# Side-chain chemistry of a nanobody against a Burkholderia PemK/MazF toxin

A binding site made mostly of loops poses a chemical problem: its nonpolar side chains lie among hydroxyls, charges and backbone groups, and a binder must cover the former without stranding the latter away from water. The site studied here was of this kind. It belonged to a Burkholderia toxin of the PemK/MazF family, part of a type II toxin-antitoxin system, and the binder was a nanobody of 117 residues. All structures were computed, and every statement about binding is a prediction drawn from a modelled interface, not a measurement.

Target sequence: MTMINWWESVARGDIVWCWFPNVPSMDRPAKPRPAFVMKVYPPVNDYSGNRVMVAYGTSKTTMRYPWDVIISPYVWVDTGLATVTRFDFTQRVAMPFTDQWFAVPDWNSRATTPILGRAPIDDPAFAADLTRAIGAGSAKMKADDAAAAAKAASSGSS

Starting nanobody: QVQLQESGGGLVQPGGSLRLSCAASGSVSSILGMGWYRQAPGKQREPVAISNQYGSTRYAEPVKGRFTISRDNAQNKVYLQMNSLKPEDTAVYYCWLVQLGRPDPSWGQGTQVTVSS

The predicted pose of the binder on its target:
């Protein structure tokens, strides 16, 4: 794994090109997708680099849930998104910011990093929308975990 | 499908005013943004005024203070009030709309604005 200056530049609110894994198996997907950088964890030692918490991005936008933020590149021009994208804050994963999980977009010959652009996190209305979505996402994840635990407990008969 | 129809273009003297209208019809879902672009002869289509999903507005620098975008959500209309018009505002003006569930904007056919003495 080659250390590139990527991890010195990544910040909360960046939109990144990501091999977003299936959780908890951590299987790599067939293709990269946009992901929203929720948090950057600084290195724990000189060789570990930044880790990032990212939220899942999809072009499937026929639904809007309380845990979603929708970003259109036609409205927010600095995002680097190719199309209207839904970021789902129930799907989060923390990973090293390395080429194991992130890719320079091959469709952009000028790109030198996995960072596509930035979400408008300095806009107060967007920031409020983001806070709502993250909170709703955390609540949904907690509810789903509780339901899964209850279901596993009840299916232990036989 | 959404269809957009612009109106209100025309010929006006420098310093004059025009009000453009755009009516959206068809299956309009949640609007993520709407506004106006323009294209002058030999130039690329450029943004003029954008209303985002939160109702806040942005204007291109050449039109700030002179143009005002507004919306009538009950009638699915957007307007562009253009004051203090200059010859460099001459262009075809296009309404556009981005909505949930569609990957690309819907565009109107355009309305010509000509500013000349």
């Amino acid at each position: 794994m080659t250390m590139i200056n990527w991890w010195e530049s990544v910040a909360r609110g960046d939109i990144v090109w990501c091999w977003f894994p299936n959780v908890p198996s951590m299987d790599r997907p067939a293709k990269p997708r946009p992901a929203f950088v929720m948090k950057v964890y600084p290195p724990v030692n000189d060789y570990s680099g930044n880790r990032v918490m990212v939220a899942y991005g999809t072009s499937k936008t026929t639904m809007r849930y309380p845990w979603d933020v929708i970003i259109s590149p036609y409205v927010w021009v600095d995002t680097g998104l190719a199309t209207v994208t839904r970021f789902d804050f129930t799907q989060r994963v923390a990973m090293p910011f390395t080429d194991q999980w992130f890719a320079v977009p091959d469709w952009n010959s000028r790109a030198t990093t996995p960072i596509l652009g930035r979400a408008p996190i300095d806009d107060p209305a967007f920031a409020a929308d983001l806070t709502r979505a993250i909170g709703a996402g955390s609540a949904k994840m907690k509810a789903d975990d509780a339901a899964a635990a209850a279901k596993a407990a009840s299916s232990g008969s036989s | 499908q959404v269809q957009l129809q612009e109106s209100g273009g025309g010929l006006v003297q420098p310093g004059g005013s025009l009000r453009l209208s755009c009516a959206a019809s068809g299956s309009v879902s949640s609007i993520l943004g709407m506004g106006w672009y323009r294209q002058a002869p030999g130039k690329q289509r450029e943004p003029v005024a954008i209303s985002n999903q939160y109702g806040s507005t942005r204007y291109a620098e050449p039109v700030k203070g002179r143009f005002t975008i507004s919306r009538d959500n009950a009638q699915n209309k957007v307007y562009l009030q253009m004051n203090s018009l200059k010859p460099e505002d001459t262009a075809v003006y296009y309404c556009w709309l981005v909505q949930l569930g569609r990957p690309d904007p819907s565009w109107g056919q355009g309305t010509q604005v000509t500013v000349s003495s």

Residues were numbered sequentially along each chain, without an antibody numbering scheme. In the starting model, Leu32 of the nanobody's CDR1 rested on the toxin's Ile70. CDR2 lay against the toxin's Ile70, Val75, Trp76 and a nearby helix, while CDR3 met its Thr61, Ile70, Tyr74, Val75 and Thr83. Each variant was made from the running best, initially this design, and compared with it.

## Tyrosine in place of Val98

Engineered into the running best, tyrosine in place of Val98 was predicted to loosen binding greatly. This CDR3 valine had packed against the toxin's Tyr74, whereas the variant had no reliable bound arrangement. A phenol ring is much larger than a valine side chain and may have found too little room. The mutation was discarded.

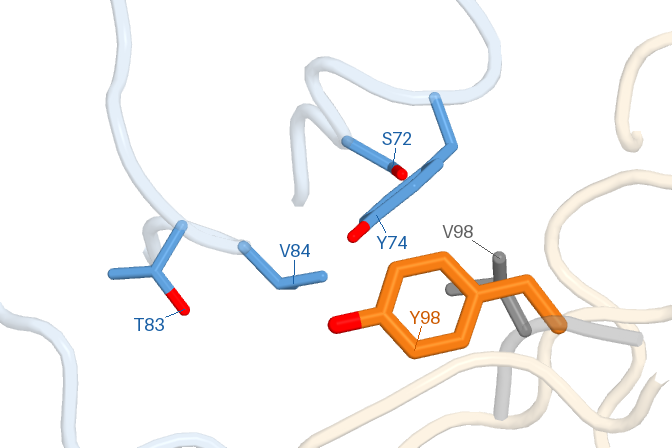
Tyrosine in place of Val98 near the toxin's Ser72, Tyr74, Thr83 and Val84, with the old side chain gray, the new one orange and target residues blue. Here and below, any dashes link polar atoms that lie close in one sampled model; the description keeps to bonds found in a majority of the models.

## Alanine in place of Gly33 and tryptophan in place of Leu100

Alanine in place of Gly33, together with tryptophan in place of Leu100, sharply weakened predicted binding. Gly33 in CDR1 had only grazed the toxin's Val75, and Leu100 in CDR3 had lain against its Thr61 and Ile70. The variant could not be placed with confidence and was dropped. Both mutations added bulk, so crowding at either position was plausible.

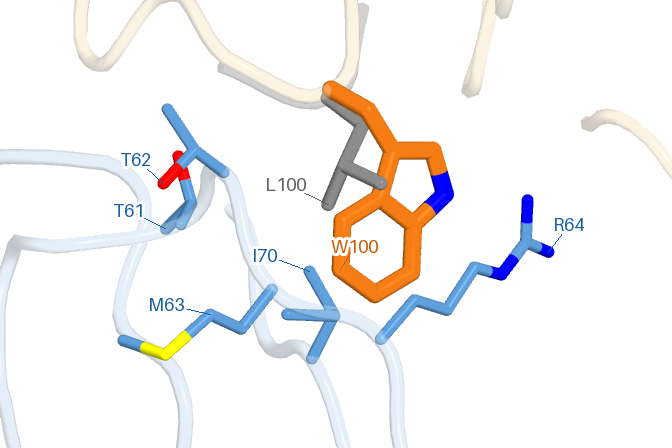
Tryptophan in place of Leu100, with the toxin's Thr61, Thr62, Met63, Arg64 and Ile70.

## Asparagine in place of Gly101 and lysine in place of Arg102

For predicted binding, asparagine in place of Gly101 with lysine in place of Arg102 was essentially inconsequential. The glycine's backbone had hydrogen-bonded to the toxin's Thr61, while the asparagine packed on the neighbouring Thr62 instead. The nanobody's Leu100 gained a backbone hydrogen bond to Thr61, which may have compensated. Lysine, like arginine, remained at the fringe of the toxin's Val84. The running best was unchanged.

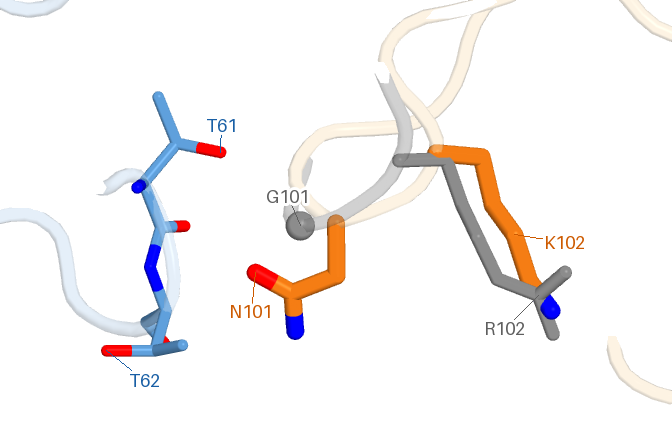
Asparagine in place of Gly101 and lysine in place of Arg102, beside the toxin's Thr61 and Thr62.

## Leucine in place of Tyr54

With leucine in place of Tyr54, the complex showed severely impaired binding in the prediction. This CDR2 tyrosine had packed against the toxin's Trp76 and the helical Ala125, Phe126 and Asp129, and had hydrogen-bonded to the aspartate. No dependable model of the variant complex emerged, and it was rejected. Leucine has neither a flat ring nor a hydroxyl, so hydrophobicity alone appeared insufficient here.

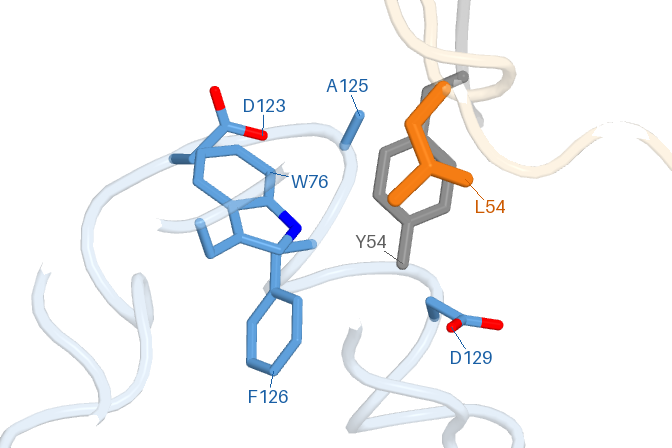
Leucine in place of Tyr54, with the toxin's Trp76, Asp123, Ala125, Phe126 and Asp129.

## Serine in place of Gln53

Given serine in place of Gln53, the complex was expected to be far less stable. The CDR2 glutamine had hydrogen-bonded to the toxin's Trp76 and to the backbone of its Ile70. The variant's position on the toxin was uncertain, and it was not kept. Serine is also polar, but was probably too short to reach these partners.

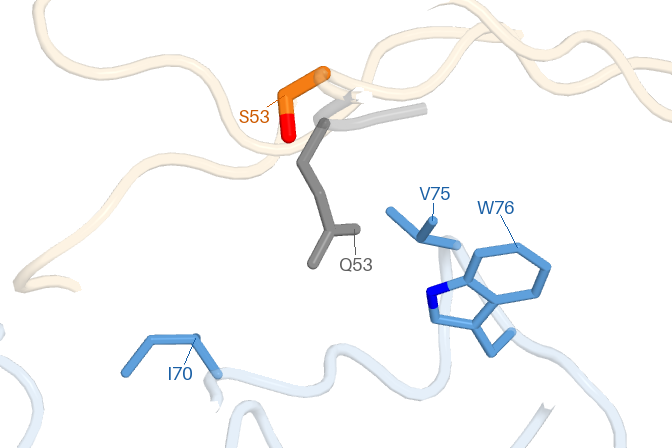
Serine in place of Gln53, near the toxin's Ile70, Val75 and Trp76.

## Phenylalanine in place of Gln53

Introduced into the running best, phenylalanine in place of Gln53 greatly loosened modelled binding. Again no convincing complex was obtained, and the glutamine stayed. Phenylalanine had the length that serine lacked, but its ring could not replace the amide's hydrogen bonds. The two variants suggested a need for both reach and polarity.

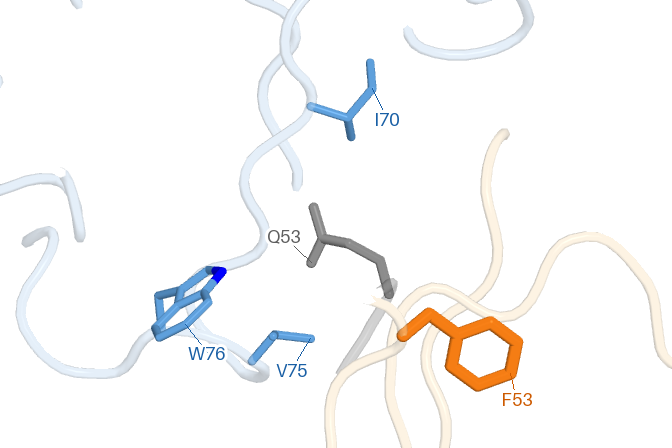
Phenylalanine in place of Gln53, near the toxin's Ile70, Val75 and Trp76.

## Tyrosine in place of Arg58 and methionine in place of Trp96

Tyrosine in place of Arg58, combined with methionine in place of Trp96, improved predicted binding. Arg58 in CDR2 had made no lasting contact, whereas the tyrosine packed on the toxin's Val77. In CDR3, tryptophan had covered the toxin's Tyr74 and Val75, and the slimmer methionine retained only Tyr74.

Other nanobody contacts shifted as well. Val98 now packed on the toxin's Val75, and two framework residues joined in: Tyr37 hydrogen-bonded to the backbone of the toxin's Tyr74, and Pro47 rested on its Val77. The nanobody's Gln53 lost both hydrogen bonds. Broader coverage of this largely nonpolar loop may have outweighed that loss, although neither mutation could be credited alone. The variant became the running best.

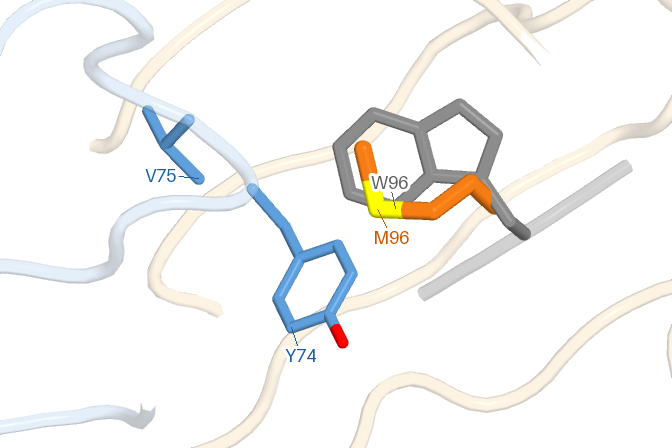
Methionine in place of Trp96, with the toxin's Tyr74 and Val75.

## Arginine in place of Tyr54 and phenylalanine in place of Val98

For modelled binding, arginine in place of Tyr54 with phenylalanine in place of Val98 was harmful. The arginine formed a salt bridge with the toxin's Asp129 and still touched Ala125, but gave up the tyrosine's packing on Trp76 and Phe126. The phenylalanine spread beyond the valine's partner, Val75, onto the toxin's Ser72, Tyr74 and Val84.

Meanwhile the nanobody's Leu32 left the toxin's Ile70, and Gly101 and Pro103 lost backbone hydrogen bonds to its Thr61 and Thr83, respectively. The new ring may have displaced neighbouring loops, or the lost tyrosine may have mattered more. Neither mutation was retained.

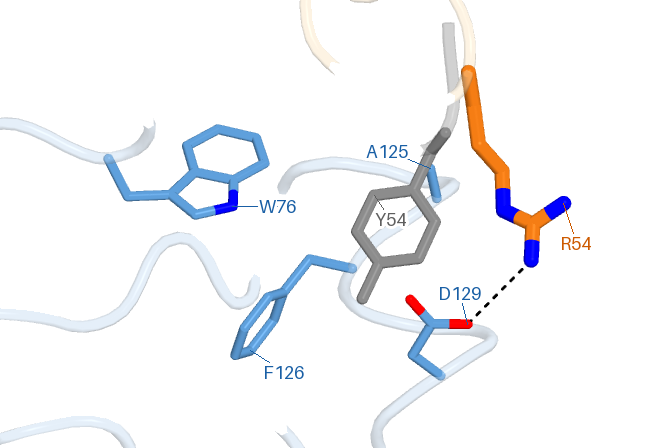
Arginine in place of Tyr54, with the toxin's Trp76, Ala125, Phe126 and Asp129.

## Glutamate in place of Ile50

With glutamate in place of Ile50, the complex showed greatly impaired predicted binding. The CDR2 isoleucine had packed on the toxin's Val75, and its replacement left no trustworthy binding geometry. Burying a carboxylate against a valine would strip it of water without supplying a partner, a likely reason for the result. Isoleucine was kept.

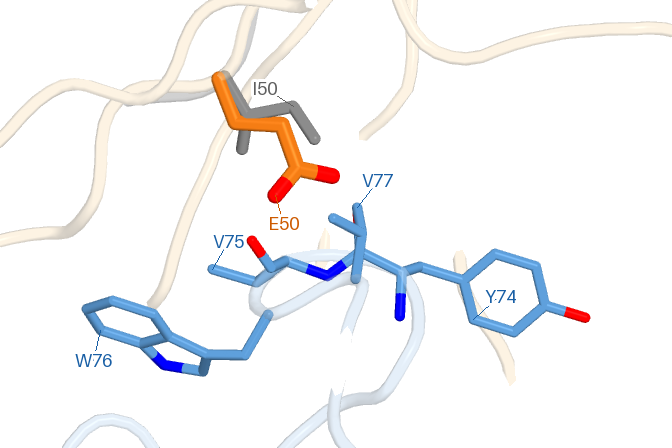
Glutamate in place of Ile50, laid onto the earlier design's pose, with the toxin's Tyr74, Val75, Trp76 and Val77.

## Glutamate in place of Gln53

Once the nanobody acquired glutamate in place of Gln53, the complex was expected to be more stable. In the running best, the glutamine only brushed the toxin's Arg64, Ile70 and Asp129, whereas glutamate formed a salt bridge with Arg64. It preserved the length and polarity of glutamine and, unlike glutamate at position 50, had an opposite charge within reach. Serine and phenylalanine had been tested while the glutamine still held its hydrogen bonds, so the backgrounds differed. This variant became the running best.

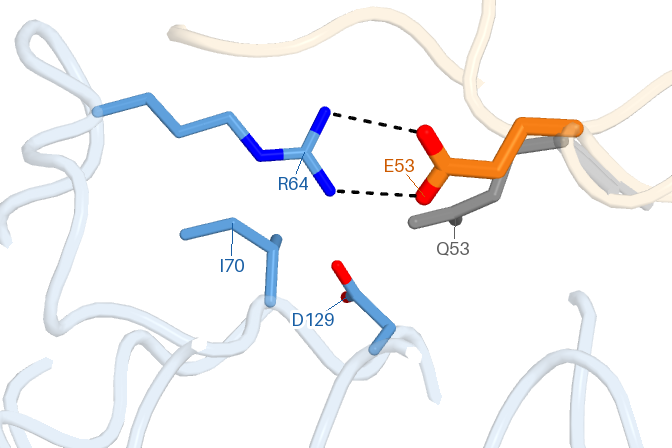
Glutamate in place of Gln53, with the toxin's Arg64, Ile70 and Asp129.

## Serine in place of Val98

Engineered into the running best, serine in place of Val98 was predicted to tighten binding. The valine's packing on the toxin's Val75 gave way to a hydrogen bond with its Ser72. The nanobody also gained packing from Leu32 and a backbone hydrogen bond from Pro103, both with the toxin's Val84, and Asp104 regained a hydrogen bond to the toxin's Tyr74 seen in the starting model. A small polar residue may have let the loops settle closer, consistent with the poorer results of both variants bearing a ring here. The serine was carried forward.

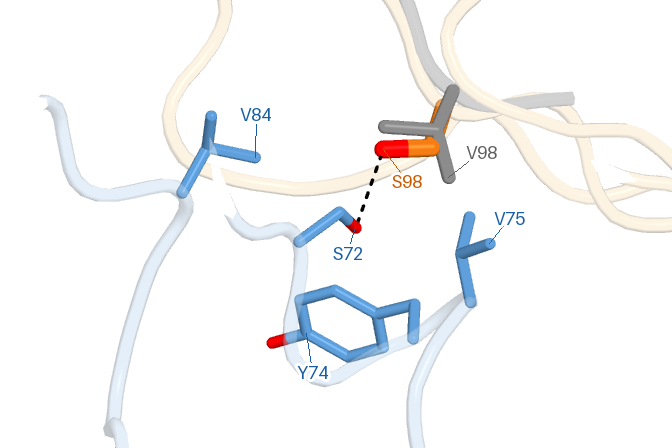
Serine in place of Val98, with the toxin's Ser72, Tyr74, Val75 and Val84.

## Proline in place of Asp104

Proline in place of Asp104 had no appreciable effect on predicted binding. The CDR3 aspartate's hydrogen bond to the toxin's Tyr74 disappeared, and proline made no persistent contact. The backbone bond between the nanobody's Pro103 and the toxin's Val84 was also lost. The contacts did not explain why these losses cost so little. The running best was retained.

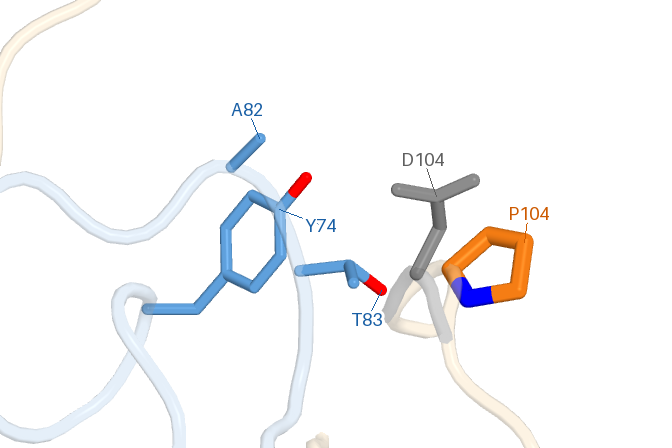
Proline in place of Asp104, near the toxin's Tyr74, Ala82 and Thr83.

## Arginine in place of Asp104

For modelled binding, arginine in place of Asp104 likewise made little difference and was not adopted. It merely skimmed the toxin's Tyr74, to which the aspartate had hydrogen-bonded. Tolerance of both proline and a reversed charge suggested that this bond contributed little, perhaps because water could substitute for it.

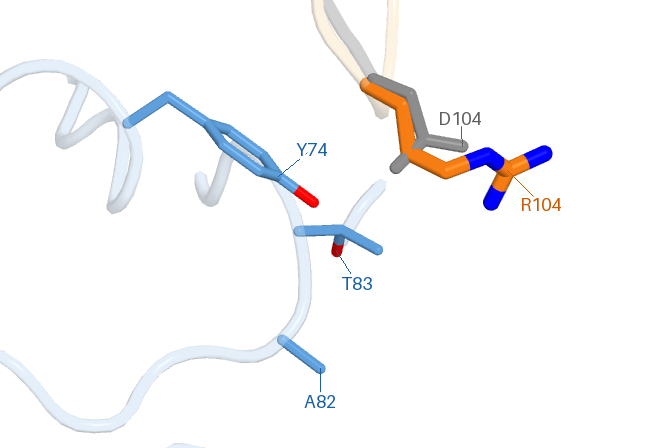
Arginine in place of Asp104, near the toxin's Tyr74, Ala82 and Thr83.

## Valine in place of Gly33 and threonine in place of Leu100

With valine in place of Gly33 and threonine in place of Leu100, the complex showed much poorer predicted binding. It could not be modelled reliably, and the pair was discarded. Valine might have crowded the glycine's slight contact with the toxin's Val75, while the shorter, polar threonine might have forfeited leucine's packing on its Thr61 and Ile70. The two effects could not be separated.

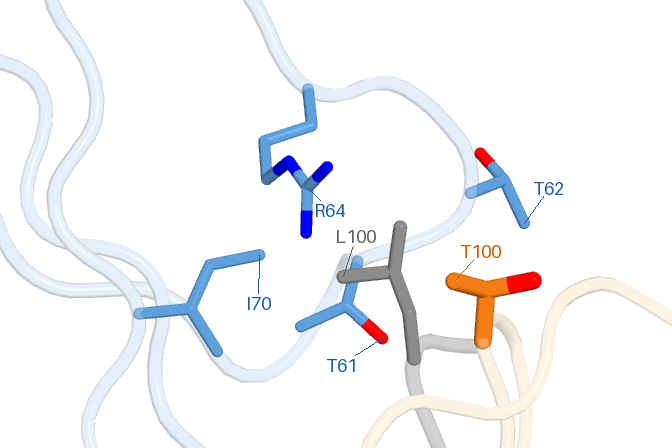
Threonine in place of Leu100, with the toxin's Thr61, Thr62, Arg64 and Ile70.

## Tyrosine in place of Gly33 and alanine in place of Gly101

Given tyrosine in place of Gly33 and alanine in place of Gly101, the complex was expected to be far less stable. No credible bound structure showed what became of Gly33's light contact with the toxin's Val75 or Gly101's backbone bonds to its Thr61. Position 101 had tolerated asparagine in an earlier pair, whereas every variant enlarging Gly33 had fared badly. Crowding at position 33 was therefore the likelier cause, though never tested alone. Both glycines stayed.

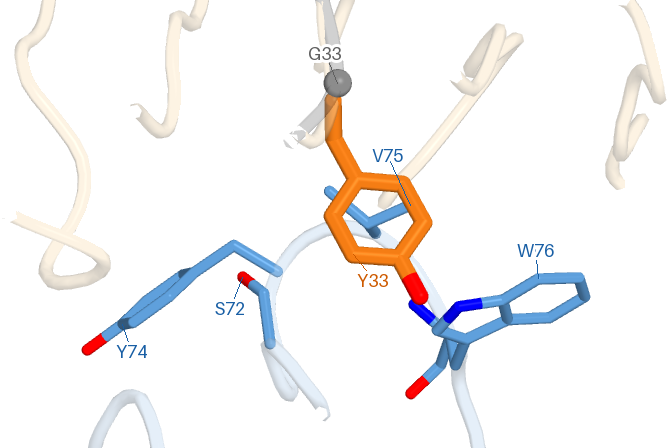
Tyrosine in place of Gly33, laid onto the earlier design's pose, with the toxin's Ser72, Tyr74, Val75 and Trp76.

## The resulting design and what the site favored

The best design overall carried glutamate in place of Gln53, tyrosine in place of Arg58, methionine in place of Trp96 and serine in place of Val98. It was predicted to bind far better than the starting nanobody, through a confidently modelled interface.

Final nanobody: QVQLQESGGGLVQPGGSLRLSCAASGSVSSILGMGWYRQAPGKQREPVAISNEYGSTYYAEPVKGRFTISRDNAQNKVYLQMNSLKPEDTAVYYCMLSQLGRPDPSWGQGTQVTVSS

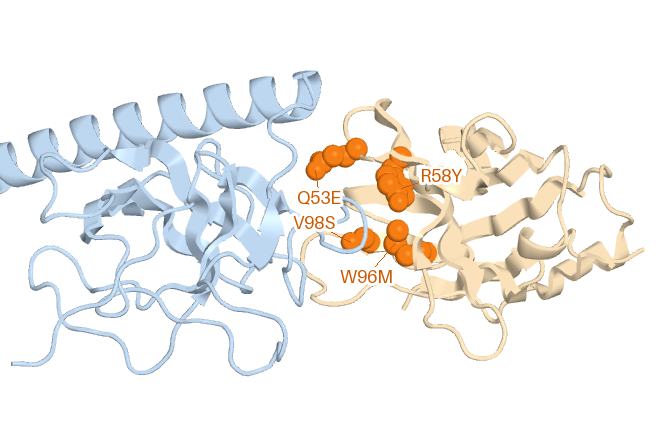
The whole final complex, with the toxin pale blue, the nanobody pale orange and side chains that differ from the start as orange spheres.

The predictions favored broad coverage of the toxin's loop from Tyr74 to Val77. On the nanobody, this meant a nonpolar Ile50 against Val75 and, as a pair, Met96 against Tyr74 and Tyr58 against Val77, supported by the framework's Tyr37 and Pro47. Tyrosine was preferred at position 54, where it could both pack on the toxin's Trp76 and Phe126 and hydrogen-bond to its Asp129.

Polar side chains were favored where they had a partner: a long acidic residue at position 53 for the toxin's Arg64, and a small hydroxyl at position 98 for its Ser72. The nanobody's Leu32 and Leu100 covered the toxin's Ile70, and the CDR3 backbone bonded to its Thr61 and Val84. Position 104 appeared permissive, as did 101 and 102 for the milder pair of changes tried there.

The predictions argued against a charge at position 50, a ring at 98, a short or nonpolar residue at 53, and loss of the tyrosine at 54. Less certainly, because the evidence came only from paired mutations, they favored leaving Gly33 and Leu100 as they were.